Target, a DUF4325 domain-containing protein from Pseudomonadota: MKSLIEINISKQFSREPAGRFPTDGPFCGEIFRKEFLIPALAQGERVVVILDGTEGYGSSFLDESFGGLVRNEGFNSEELHRRITIVSQEDESLSEEVWDYVDTAKPRAK

Starting antibody Fv, heavy and light variable domains: VH: EVQLVESGGGLVQPGGSLRLSCAASGFTLSRHTISWVRQAPGKGLEWVASINLYNGRTDYADSVKGRFTISADTSKNTAYLQMNSLRAEDTAVYYCARSSFFSIVLALWGQGTLVTVSS VL: DIQMTQSPSSLSASVGDRVTITCRASQDIIFLLAWYQQKPGKAPKLLIYSADELESGVPSRFSGSGSGTDFTLTISSLQPEDFATYYCQQRWDTPYTFGQGTKVEIK

The site spanned the target's N-terminal residues Lys2 to Glu6, the strand residues Val48, Ile50 and Val87, a helical surface bearing Lys11, Gln12, Phe13, Glu35 and Phe36, and nearby loop residues including Arg15. Numbering is sequential along each chain, and antibody residues are marked heavy or light. All structures were predicted, and each effect came from comparing modelled interfaces rather than from measurement. Each mutant was built on the baseline, the best design up to that point.

Light E53N altered a CDR-L2 glutamate that hydrogen-bonded to target Ser3 and lay against Leu4. According to the model, the mutation probably left recognition intact, and the baseline stood. Asparagine kept both contacts, suggesting that neither required a negative charge.

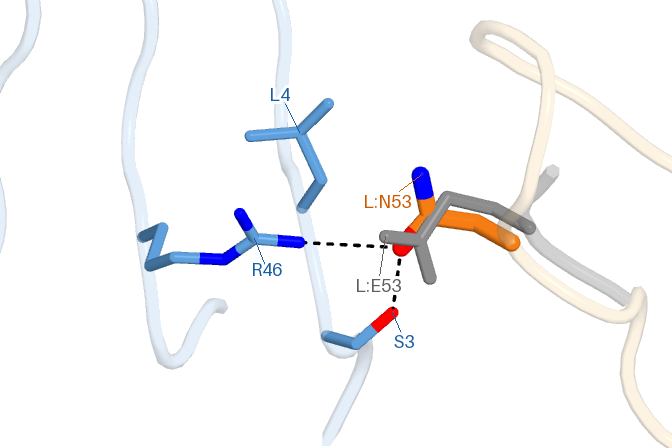
Light E53N beside target Ser3, Leu4 and Arg46, with the old side chain gray, the new one orange and target residues blue. Each close-up shows one of several predicted models, with close polar atoms joined by dashes; some don't hold up in repeat predictions, and the text doesn't count them.

Heavy S103H replaced a CDR-H3 serine that only grazed target Glu6 and Gln12. With histidine in the sequence, predicted affinity was essentially unchanged, so serine stayed. The ring reached target Lys2, but this added contact apparently brought no net benefit.

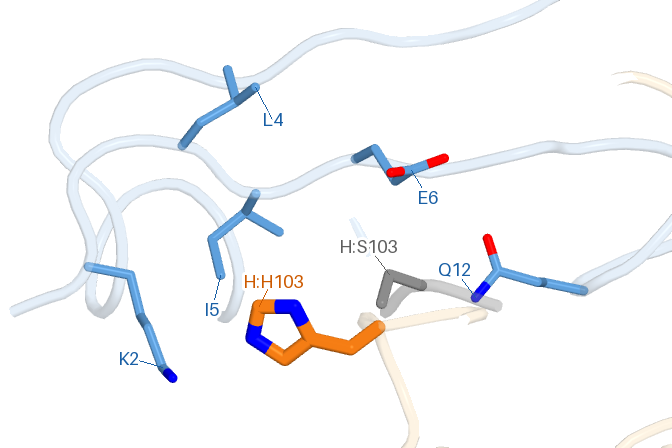
Heavy S103H with target Lys2, Glu6 and Gln12.

Heavy Y54S shortened a CDR-H2 tyrosine that rested against target Phe13 and Phe36 and hydrogen-bonded to Glu35. Against the baseline, the mutant was predicted to be far weaker and was discarded. The model could no longer place the antibody with confidence. Tyrosine had probably served as an anchor, covering an aromatic patch while delivering a hydroxyl to the acid at its edge. Serine has a hydroxyl too, but lacks both the ring and the reach.

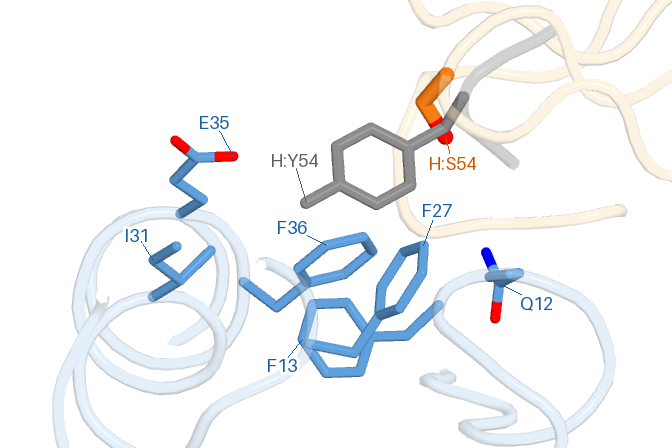
Heavy Y54S with target Phe13, Glu35 and Phe36.

Light E53D trimmed one methylene from the glutamate contacting target Ser3 and Leu4. In modelled binding, this mutant was about the same, and it was not adopted. Aspartate kept the bond to Ser3 but left Leu4, while light Tyr49 came against target Lys2. Side-chain length seemed to matter little here.

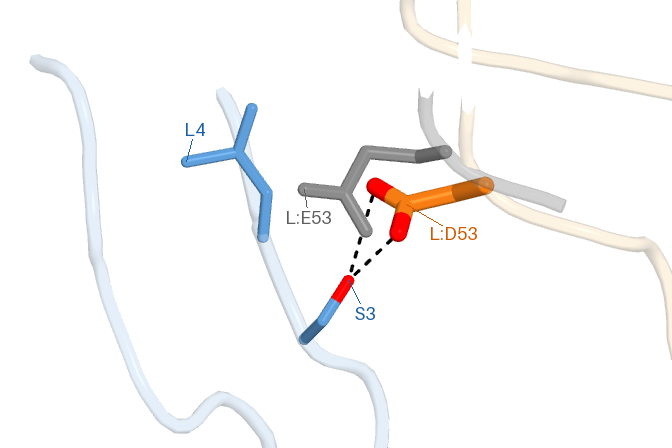
Light E53D with target Ser3 and Leu4.

Light R91Y exchanged a CDR-L3 arginine that had no persistent contact with the target. The model indicated that the mutation probably enhanced recognition, and the mutant became the baseline. Tyrosine lay against target Glu6 and hydrogen-bonded to it. Nearby, light Tyr49 gained a bond to the target's Leu4 backbone and heavy Ile104 met Lys11, although heavy Phe101 left Gln12 and Phe36, and light Leu32 left Glu6. Arginine might look the natural partner for glutamate, but a rigid ring probably presented its donor more reliably.

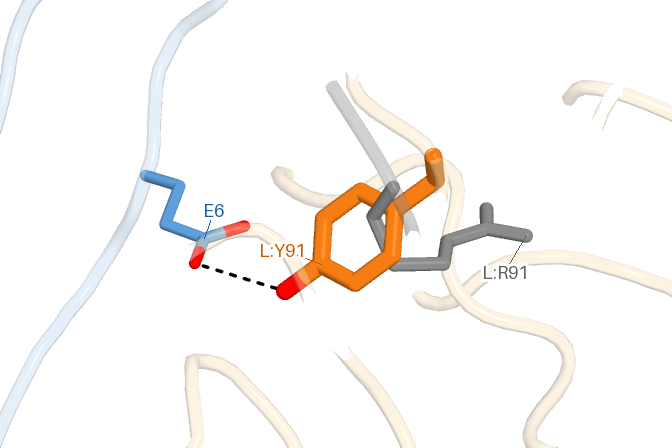
Light R91Y with target Glu6.

Heavy T33I changed a CDR-H1 threonine that likewise made no lasting target contact. Once isoleucine was present, predicted affinity was much higher, and the mutation was carried forward. The new side chain rested against target Gln12, while heavy Phe102 reached Lys2 and heavy Ser103 settled against Glu6. Heavy Asn55 gave up its bond to the Lys11 backbone, and heavy Phe102 left Pro39. Isoleucine keeps threonine's branched shape but is larger and nonpolar, so it may have filled a gap and helped seat the adjacent CDR-H3.

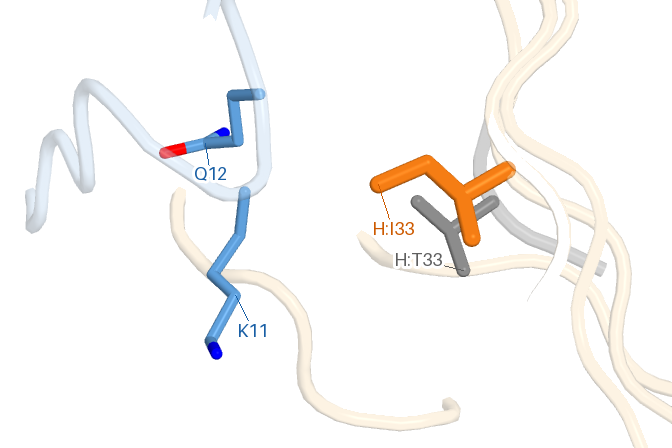
Heavy T33I with target Lys11 and Gln12.

Light Y49S removed the ring of a framework tyrosine that hydrogen-bonded to the target's Leu4 backbone. Relative to the baseline, computed binding was far weaker, and tyrosine was retained. Serine made no sustained contact. Heavy Phe102 shifted from target Lys2 toward Pro39 and Ala40 and lost its backbone bond with Glu6, which heavy Ser103 also left. The tyrosine therefore seemed to help hold the target's N-terminal strand against CDR-H3.

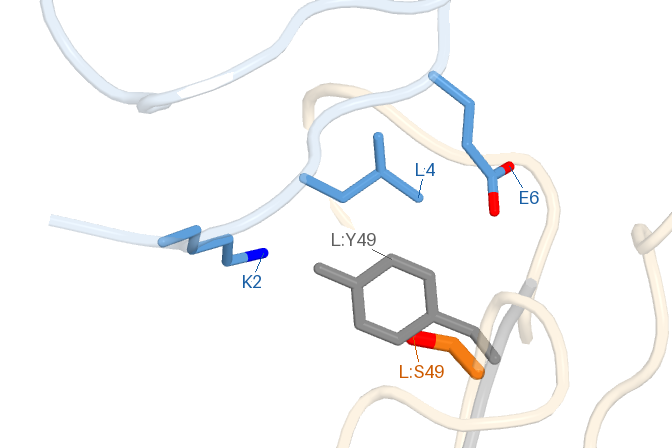
Light Y49S with target Lys2, Leu4 and Glu6.

Heavy I104N put an amide in place of the CDR-H3 isoleucine lying against target Lys11 and Gln12. In predicted binding, the mutant was severely impaired, and it was dropped. Asparagine only brushed those residues. Heavy Phe102 again moved toward Pro39 and Ala40, trading its backbone bond with Glu6 for one to Gln12, and light Glu55 lost a salt bridge to target Lys2. Lysine and glutamine have polar tips but hydrocarbon stems, which probably explained the preference for a nonpolar neighbour.

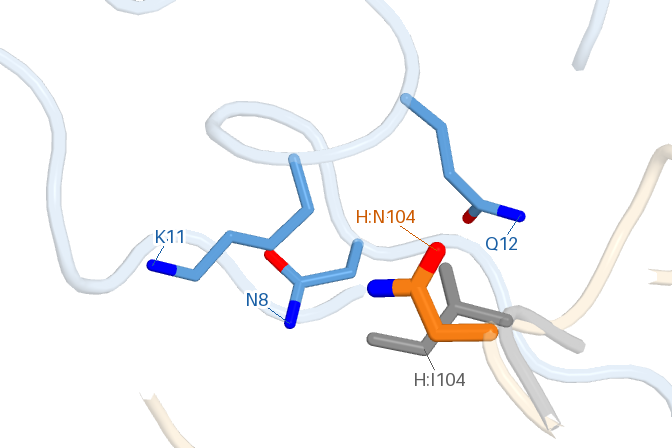
Heavy I104N with target Asn8, Lys11 and Gln12.

Heavy R57E reversed the charge of a CDR-H2 arginine that bonded to the target's Ser10 backbone, touched Arg15 and sat near the positive charges of both Lys11 and Arg15. Per the model, recognition was probably enhanced, and this mutant became the baseline. Glutamate gave up the backbone bond but stayed against Arg15 and formed a salt bridge with it. Turning repulsion into attraction apparently outweighed the lost bond.

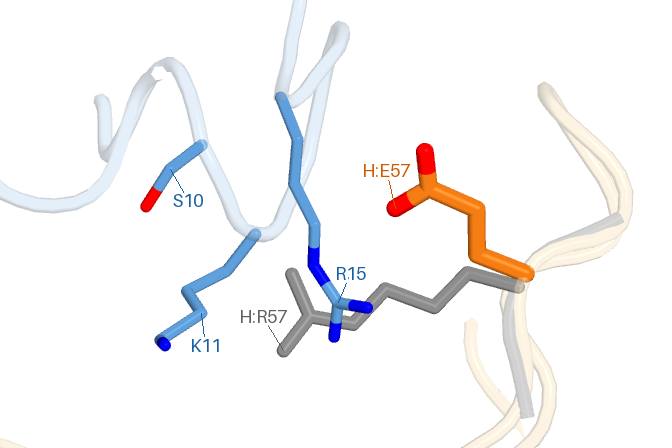
Heavy R57E with target Ser10, Lys11 and Arg15.

Light Y49D placed an acid at the framework tyrosine, which now lay against target Lys2 as well as bonding to the Leu4 backbone. With aspartate there, expected affinity was lower, and the baseline was kept. A salt bridge to Lys2 formed, but the backbone bond disappeared and heavy Phe101 left target Lys2, Ile5 and Gln43. As with serine, a short side chain seemed unable to replace tyrosine's reach and surface, even with a complementary charge.

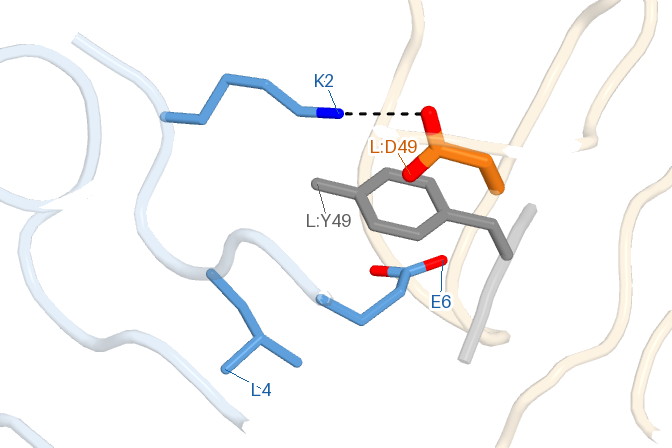
Light Y49D with target Lys2, Leu4 and Glu6.

Light E53I offered a nonpolar replacement for the glutamate touching target Ser3 and Leu4. Mutant and baseline were roughly equivalent in the prediction, so glutamate remained. Isoleucine kept the Leu4 contact without the bond to Ser3, and heavy Ile33 slipped away from Gln12. Together with the asparagine and aspartate mutants, this suggested that neither local contact was essential on its own.

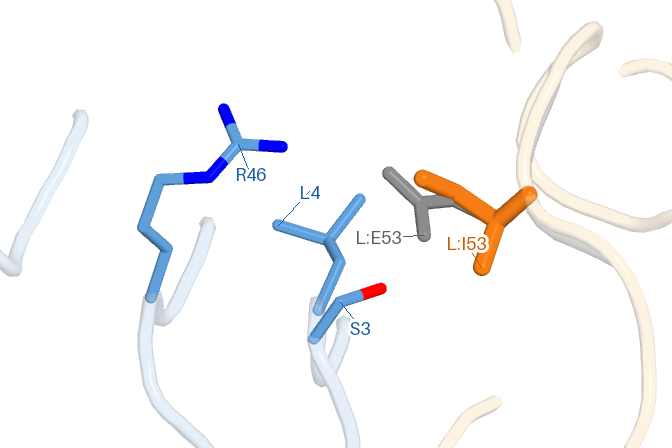
Light E53I with target Ser3, Leu4 and Arg46.

Heavy S103G deleted the side chain of a serine that by now touched and hydrogen-bonded to target Glu6. Modelled binding was impaired, and the mutation was set aside. Glycine formed a backbone-to-backbone bond with Glu6, but heavy Ile33 left Gln12 and heavy Phe101 left Lys2 and Ile5. Since histidine had been tolerated on an earlier baseline, the cost may have reflected glycine's flexibility as much as the missing hydroxyl.

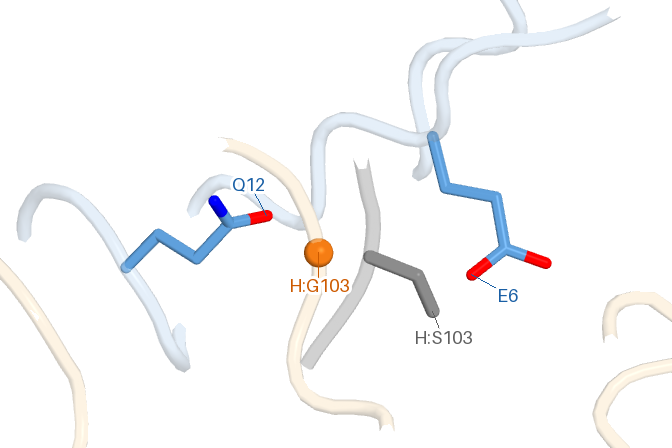
Heavy S103G with target Glu6 and Gln12.

Heavy F102G stripped the ring from a CDR-H3 phenylalanine that lay against target Lys2 and Ile5 and paired its backbone with that of Glu6. The model suggested that recognition probably remained intact, and the baseline did not change. The backbone bond survived, while heavy Phe101 left Lys2 and reached Pro39 and Ala40. The neighbouring ring may thus have compensated for the missing one.

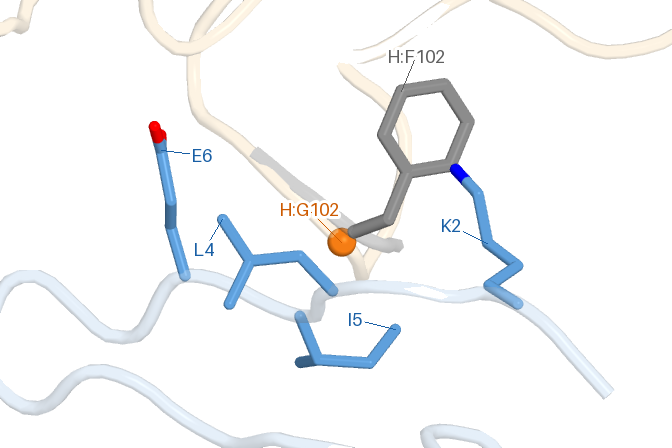
Heavy F102G with target Lys2, Ile5 and Glu6.

Light L32Y enlarged a CDR-L1 leucine that sat against target Ile50. After this substitution, predicted affinity was much lower, and leucine was kept. Tyrosine touched both Ile50 and Glu6, yet heavy Ile33 left Gln12, heavy Phe101 left Lys2, and heavy Arg31 exchanged its salt bridge with Glu35 for a bond to that residue's backbone. Such distant changes hinted that the ring was too bulky and displaced the target.

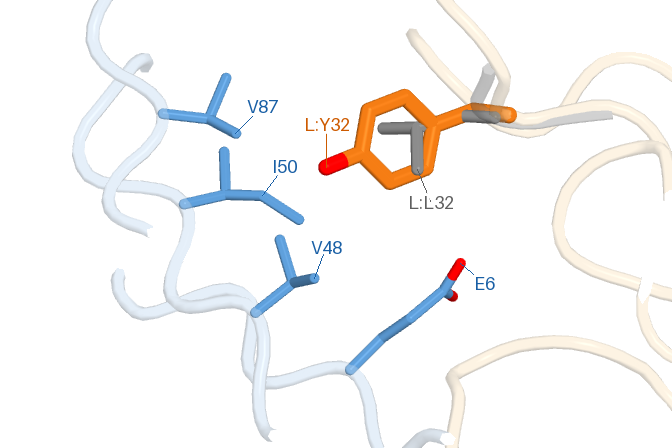
Light L32Y with target Glu6, Val48, Ile50 and Val87.

Heavy F101Y added a hydroxyl to the CDR-H3 ring contacting target Lys2, Ile5 and Gln43. Compared with the baseline, computed binding was about equivalent, and phenylalanine stayed. Tyrosine touched the same residues and formed no new hydrogen bond, so the shared ring probably did the work.

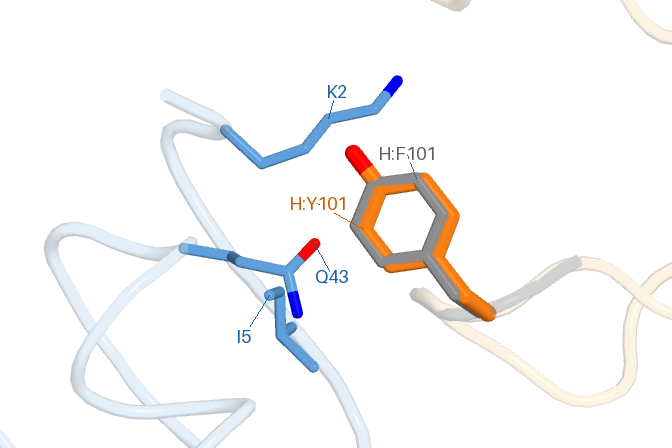
Heavy F101Y with target Lys2, Ile5 and Gln43.

Heavy F102L substituted an aliphatic side chain for the ring beside target Lys2 and Ile5, at the position whose backbone bonded to Glu6. In predicted binding, the mutant was impaired, and it was not retained. Leucine preserved all these contacts, although light Tyr49 lost touch with Lys2. Because glycine had been tolerated, loss of the ring could not alone account for the result, and the contacts offered no clear explanation.

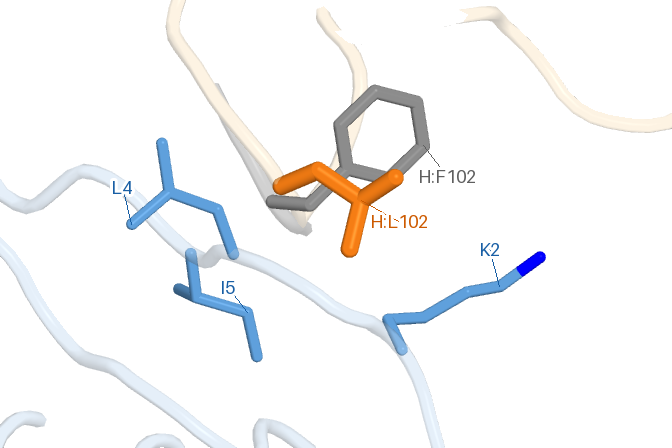
Heavy F102L with target Lys2, Leu4 and Ile5.

Light S56G pared down a CDR-L2 serine that had only marginal contact with target Lys2. By the model's estimate, recognition was probably unaffected, and the baseline stood. Glycine was equally remote from Lys2, as befitted a position on the rim of the interface.

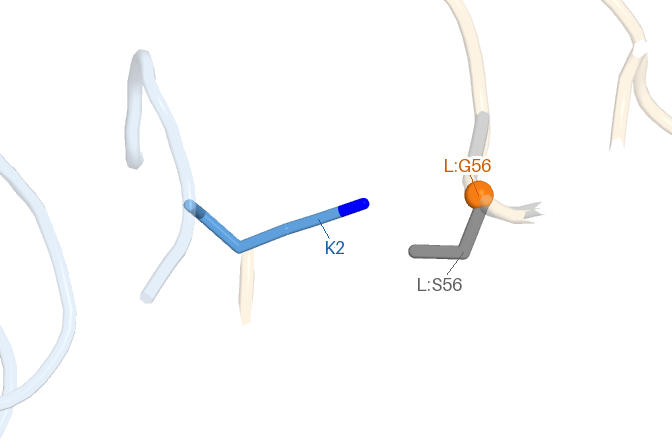
Light S56G with target Lys2.

Light W92E replaced a CDR-L3 tryptophan resting against target Asp52 and Gln89. With glutamate in its place, expected affinity was about the same, and the mutation was not carried forward. The new side chain left both residues and merely skimmed Lys11. Despite its size, the indole may have contributed little against these polar loop residues.

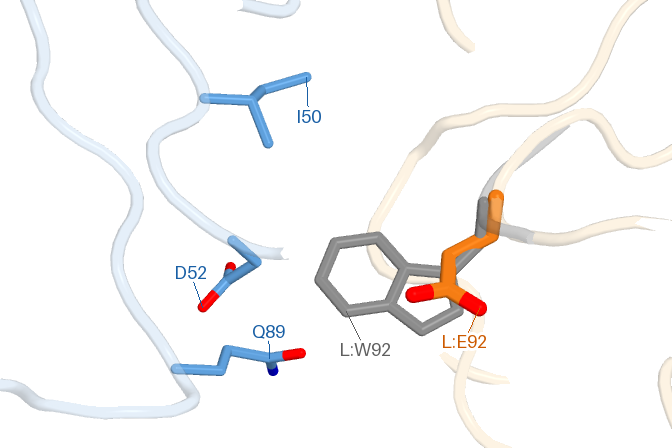
Light W92E with target Ile50, Asp52 and Gln89.

The best design overall combined light R91Y with heavy T33I/R57E. It was predicted to bind far better than the starting antibody, with a confidently modelled interface.

Final antibody sequence: VH: EVQLVESGGGLVQPGGSLRLSCAASGFTLSRHIISWVRQAPGKGLEWVASINLYNGETDYADSVKGRFTISADTSKNTAYLQMNSLRAEDTAVYYCARSSFFSIVLALWGQGTLVTVSS VL: DIQMTQSPSSLSASVGDRVTITCRASQDIIFLLAWYQQKPGKAPKLLIYSADELESGVPSRFSGSGSGTDFTLTISSLQPEDFATYYCQQYWDTPYTFGQGTKVEIK

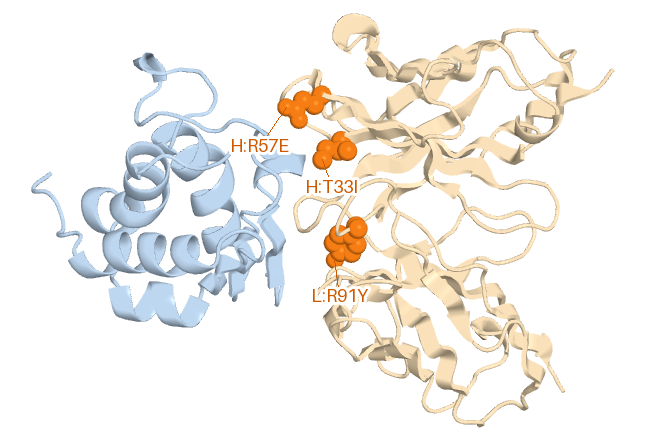
The whole final complex, with the target pale blue, the antibody pale orange and side chains that differ from the start as orange spheres.

The predictions favored tyrosines that joined ring contact to a hydrogen bond: heavy Tyr54 at target Phe13, Phe36 and Glu35, light Tyr49 at Lys2 and the Leu4 backbone, and light Tyr91 at Glu6. They favored nonpolar, branched side chains at heavy 33 and 104, against target Gln12 and Lys11, and an acid at heavy 57 to join heavy Asp59 opposite Arg15. Leucine suited light 32 against target Ile50, either aromatic ring suited heavy 101, and serine at heavy 103 supplied a further bond to Glu6. Light 53, 56 and 92 appeared permissive.

The modelled interface disfavored short replacements for the tyrosines at heavy 54 and light 49, a small polar residue at heavy 104, positive charge facing target Arg15, and a bulky ring at light 32. Glycine at heavy 103 and leucine at heavy 102 were also best avoided. New contacts tended to improve predicted binding only when the antibody also kept its hold on the target's N-terminal strand and the neighbouring helix.